Student: The target is a polyketide cyclase/dehydrase/lipid transport protein from Nocardia.

Target sequence: MTQVRSSVSRLVNAPRAEVWAAVSDPGRMAEWIATHDHWIGHTPRSLEAGAKVRAQVTMFSMVGTIEMTVADCRAPKTLQLTGVGIAGTHLTYTLTLSSEDTAESLVTLETCLGGAALRDADAAIIERATTMEAKRSLRRLADGFAVAPRP

Starting minibinder sequence: MRRRRKLTRVYELSDGTPLRLETALVEVGDGRVEFDVSDEELMIFMRVNLRTGSVEVYPFGKDPEAVRREAEELKRIARRAVREFLEEYR

Tutor: All structures and binding changes here are computed predictions, with nothing measured in a lab.

Student: Does arginine in place of the binder's Lys62 strengthen binding?

Tutor: No, predicted binding gets weaker. From its loop, Lys62 forms a salt bridge with the target's Asp37, hydrogen-bonds to the His36 backbone and rests against Thr58. Arginine keeps the charge, yet this candidate has no reliable docked position, and the contacts don't say why.

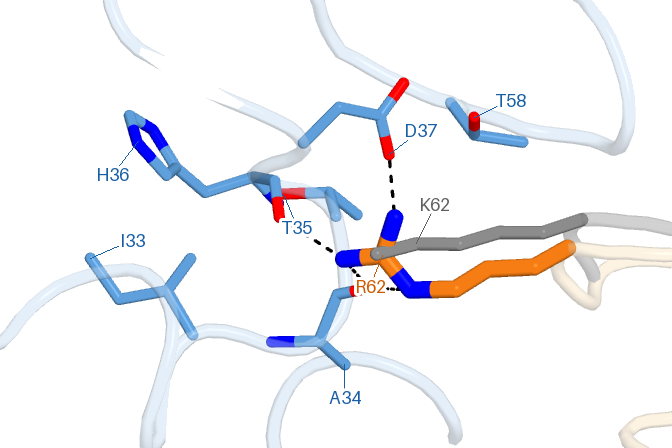
Arginine in place of Lys62 near the target's His36, Asp37 and Thr58, with the old side chain gray, the new one orange and target residues blue. Dashes in these pictures mark polar contacts in a single prediction; a bond that most other predictions lack is treated as absent in the text.

Student: Which binds more tightly, the parent sequence or a candidate with valine in place of Ala24?

Tutor: The parent sequence, by prediction. Ala24 sits on the binder's second strand without steadily touching the target, so no lost contact explains why the valine version docks so uncertainly.

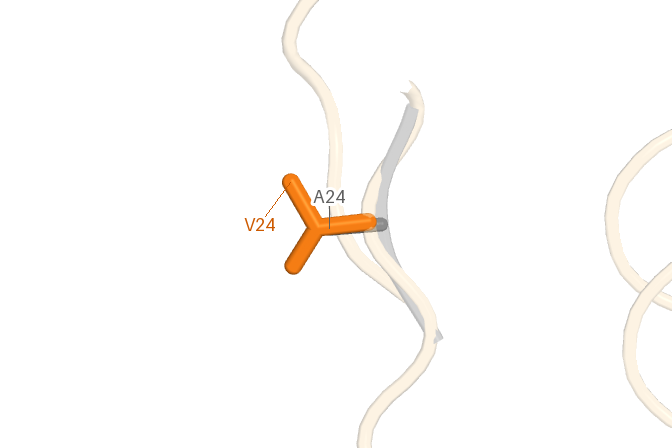
Valine in place of Ala24, overlaid on the parent's pose, with no target residue close enough to draw.

Student: With glycine in place of Ser38, alanine in place of Glu40, lysine in place of Phe45 and histidine in place of Lys62, would the complex be more or less stable?

Tutor: Far less stable in the model, with no trustworthy pose. In the parent, Ser38 and Glu40 lie against the target's Met132, Glu40 pairs with its Arg139, and Phe45 covers its Ile125 and Arg128. Those contacts and the Lys62 salt bridge are all at risk together, so no single substitution can be blamed.

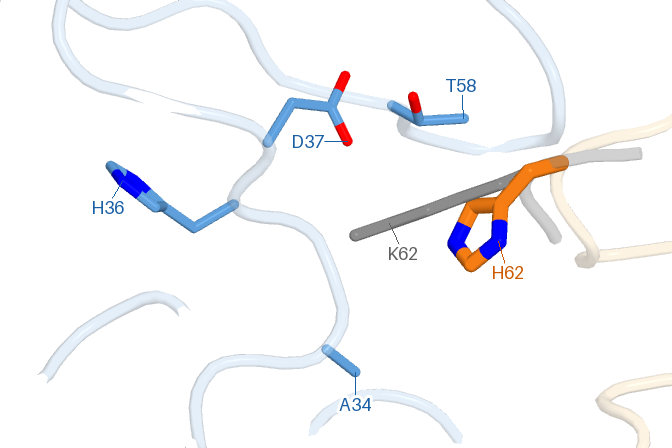
Histidine in place of Lys62, overlaid on the parent's pose, near the target's Ala34, His36, Asp37 and Thr58.

Student: Should glutamine in place of Pro59 be avoided?

Tutor: Yes, predicted binding drops, and the docking becomes uncertain. Pro59, on the binder's fifth strand, hydrogen-bonds through its backbone to the target's Ser61. Proline's rigid ring may hold that backbone in position.

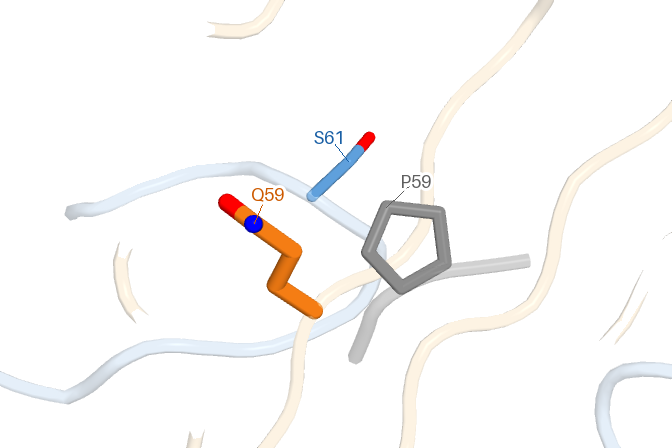
Glutamine in place of Pro59, beside the target's Ser61.

Student: Is lysine in place of Glu40 an improvement?

Tutor: No, it's a predicted step backward, without a dependable pose. This loop glutamate pairs with the target's Arg139, and its backbone hydrogen-bonds to Arg136. A positive charge is probably repelled by those arginines.

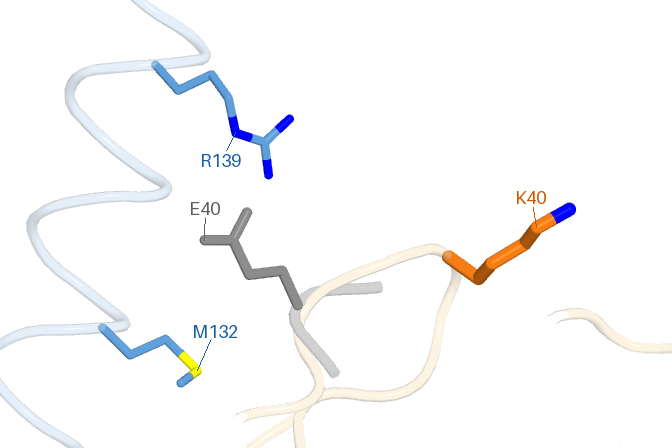
Lysine in place of Glu40, overlaid on the parent's pose, near the target's Met132 and Arg139.

Student: Would a candidate with tyrosine in place of Phe45 outcompete the parent sequence?

Tutor: Plausibly it would, the model says, and it becomes the parent sequence. Both rings lie against the target's Ile125 and Arg128 from the binder's fourth strand. The binder's Phe60 now reaches Ile125 too, while its Asp36 stops packing against Arg128 and its Glu40 loses the bonds to Arg136 and Arg139. A hydroxyl may suit this partly polar surface, but the contacts don't clearly explain the gain.

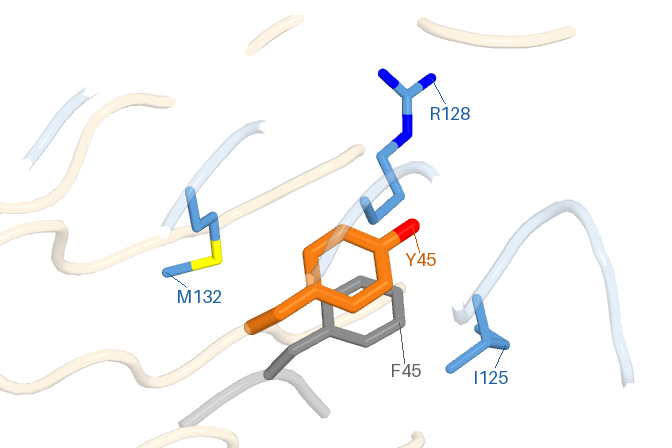
Tyrosine in place of Phe45, with the target's Ile125, Arg128 and Met132.

Student: Does histidine in place of the binder's Phe60 strengthen binding?

Tutor: No, computed binding is far weaker, and no convincing pose emerges. This loop phenylalanine nestles against the target's Ile125, Arg128, Ala129 and Met132. That helical patch is largely nonpolar and probably suits a polar ring poorly.

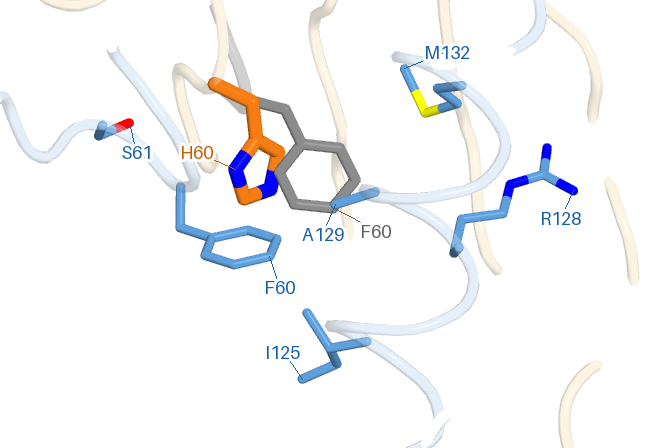
Histidine in place of the binder's Phe60, with the target's Ile125, Arg128, Ala129 and Met132.

Student: Compare aspartate in place of Met43 with the parent sequence: which binds more tightly?

Tutor: The parent, by a wide predicted margin, and the candidate cannot be placed reliably. Met43 extends from the fourth strand across the target's Met132, Glu133 and Arg136. Aspartate likely covers less of that surface and brings a negative charge near Glu133.

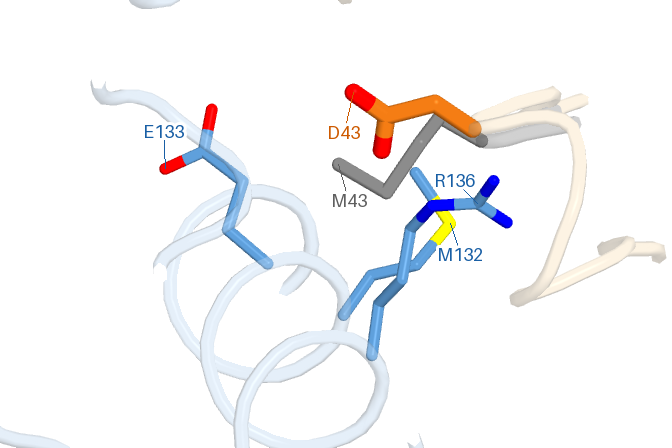
Aspartate in place of Met43, with the target's Met132, Glu133 and Arg136.

Student: What happens to the complex's stability with glutamate in place of Ser38, asparagine in place of Asp39, histidine in place of Tyr58 and leucine in place of Phe60?

Tutor: It is predicted to rise, and all four carry forward. Where Ser38 touched the target's Met132, Glu38 forms salt bridges with Arg136 and Arg139, which the binder's Glu41 gives up. Asp39 only grazed Met132, whereas Asn39 bonds through its backbone to Arg136, as the binder's Leu42 now does. His58 keeps tyrosine's contact with the target's Ile125. Leu60 covers less of the helix than phenylalanine, but stays on the target's Ala129 and hydrogen-bonds through its backbone to Ser61. The credit belongs to the set as a whole.

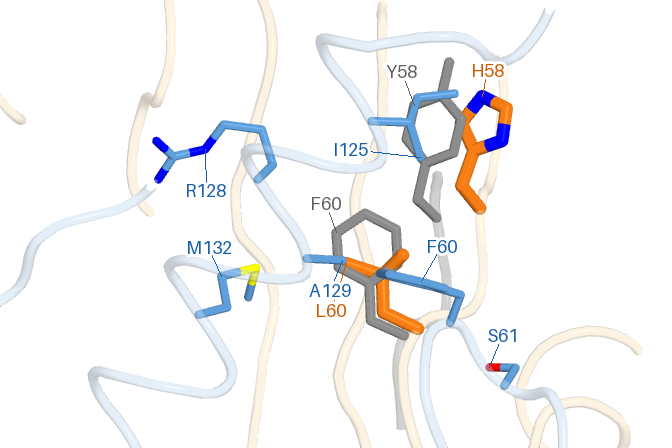
Leucine in place of the binder's Phe60 and histidine in place of Tyr58, with the target's Ser61, Ile125, Ala129 and Met132.

Student: In this parent sequence, should arginine in place of Lys62 be avoided?

Tutor: No, here it boosts predicted binding and is kept. Arginine retains the salt bridge to the target's Asp37 and the bond to the Ala34 backbone, loses Thr35 and His36, and adds a hydrogen bond to Thr58. Elsewhere, the binder's Glu22 pairs with the target's Lys135, and its Ala24 meets Arg128. The same substitution fared worse in the starting design, so its value apparently depends on the surrounding interface.

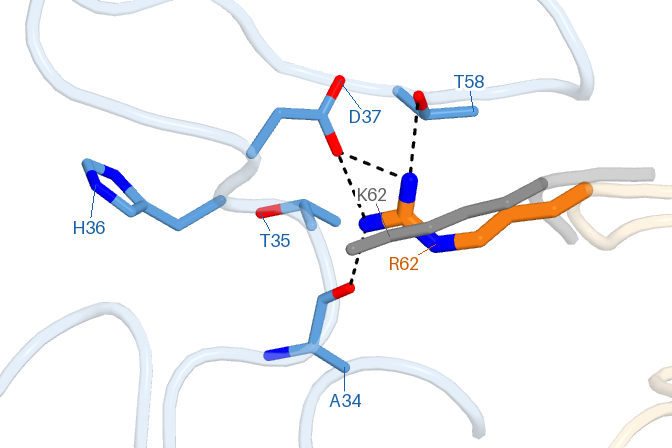
Arginine in place of Lys62, with the target's Ala34, Thr35, His36, Asp37 and Thr58.

Student: Is isoleucine in place of Met43 an improvement?

Tutor: No, it's a large step backward in the prediction. Isoleucine still touches the target's Met132 and Arg136 but misses Glu133, and the binder's Ala24 leaves Arg128. Being nonpolar seems insufficient, and methionine's unbranched reach may matter.

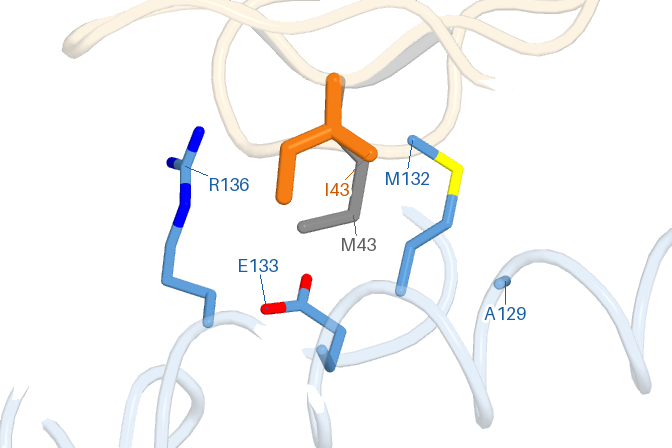
Isoleucine in place of Met43, with the target's Ala129, Met132, Glu133 and Arg136.

Student: Would histidine in place of Asp63 outcompete the parent sequence?

Tutor: Plausibly not; they look evenly matched in the model. Neither residue makes a lasting target contact from this binder loop, and the parent stays.

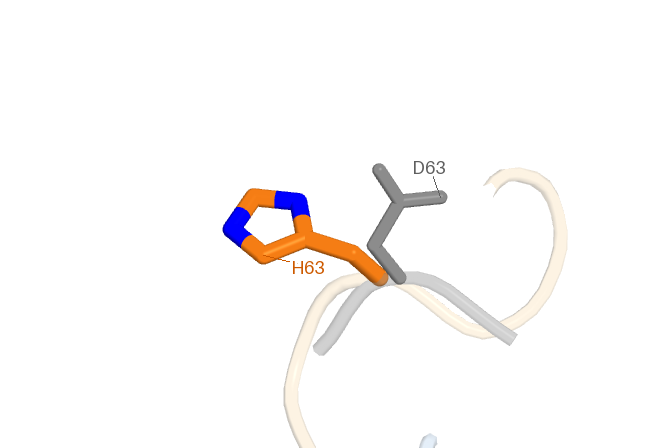
Histidine in place of Asp63, with no target residue close enough to draw.

Student: Does alanine in place of Val26 strengthen binding?

Tutor: No, it is expected to weaken it. Neither side chain steadily touches the target, but the binder's Ala24, on the same strand, loses its contact with the target's Arg128. Valine may support that strand indirectly.

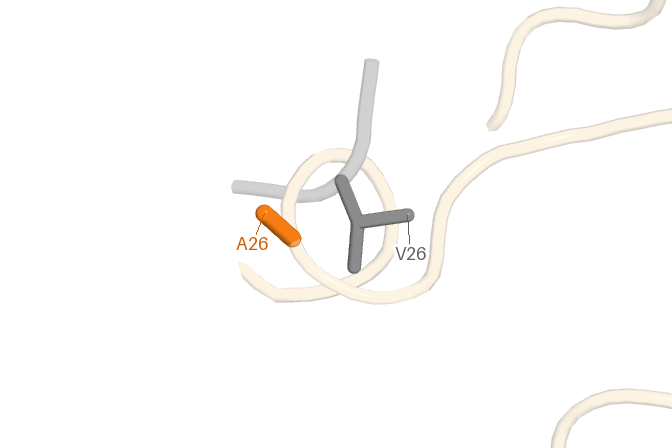
Alanine in place of Val26, with no target residue close enough to draw.

Student: Which binds more tightly, the parent sequence or a candidate with methionine in place of Val33?

Tutor: Neither; their predictions look equivalent, so valine stays. This position on the binder's third strand has no consistent target contact with either residue.

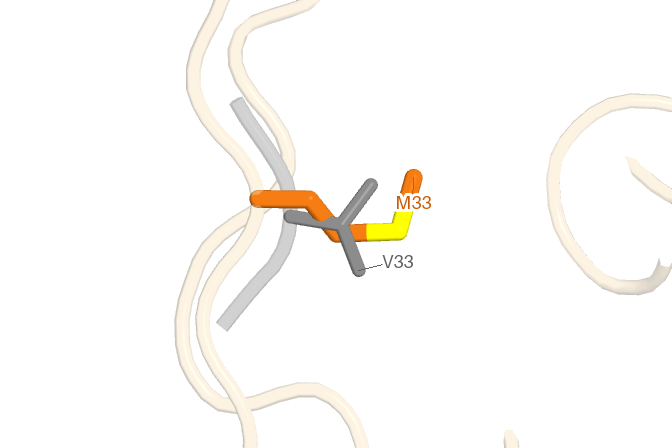
Methionine in place of Val33, with no target residue close enough to draw.

Student: With glutamine in place of Met43, would the complex be more or less stable?

Tutor: Much less stable, as modelled. Glutamine keeps the target's Met132 and Arg136 but, like isoleucine, loses Glu133. The binder's Glu22 salt bridge and Leu42 backbone bond also disappear. Glutamine is about as long as methionine, so this site probably needs both reach and nonpolar character.

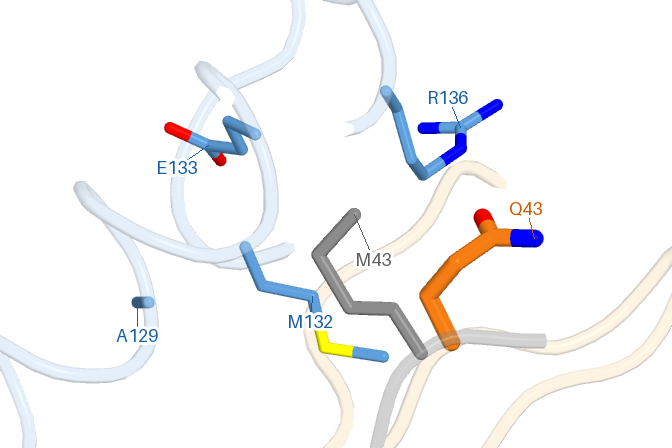
Glutamine in place of Met43, with the target's Ala129, Met132, Glu133 and Arg136.

Student: Which design is best overall?

Tutor: The one carrying Glu38, Asn39, Tyr45, His58, Leu60 and Arg62. It has a confidently modelled interface and far better predicted binding than the start.

Final sequence: MRRRRKLTRVYELSDGTPLRLETALVEVGDGRVEFDVENEELMIYMRVNLRTGSVEVHPLGRDPEAVRREAEELKRIARRAVREFLEEYR

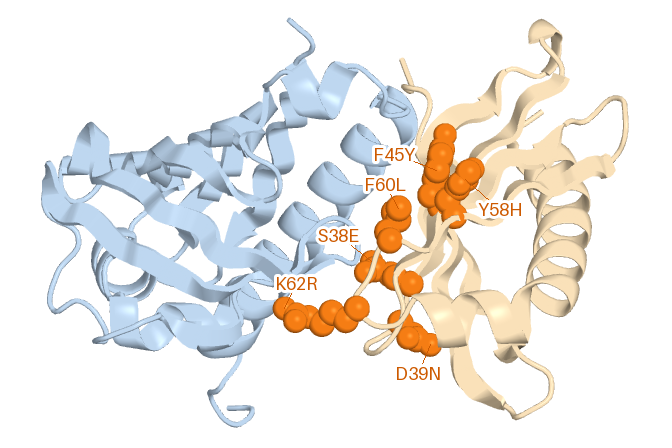
The final complex, with the target pale blue, the binder pale orange and side chains that differ from the start as orange spheres.

Student: What does this target want from a binder?

Tutor: The predictions favor covering the target's helix from Ile125 to Arg136 with methionine at binder position 43, tyrosine at 45 and a nonpolar residue such as leucine at 60. Around these, they favor acidic side chains at binder positions 22, 36, 38 and 40, facing the target's Arg128, Lys135, Arg136 and Arg139. They also favor backbone hydrogen bonds from the loop after the binder's Pro59 to the target's Ser61, and a positive residue at 62 facing the target's Asp37, with arginine preferred only in the later setting.

They disfavor aspartate, isoleucine or glutamine at binder position 43, histidine at 60, lysine at 40 and glutamine at 59. Valine at 24 and alanine at 26 also fare worse, so even positions with little target contact deserve care.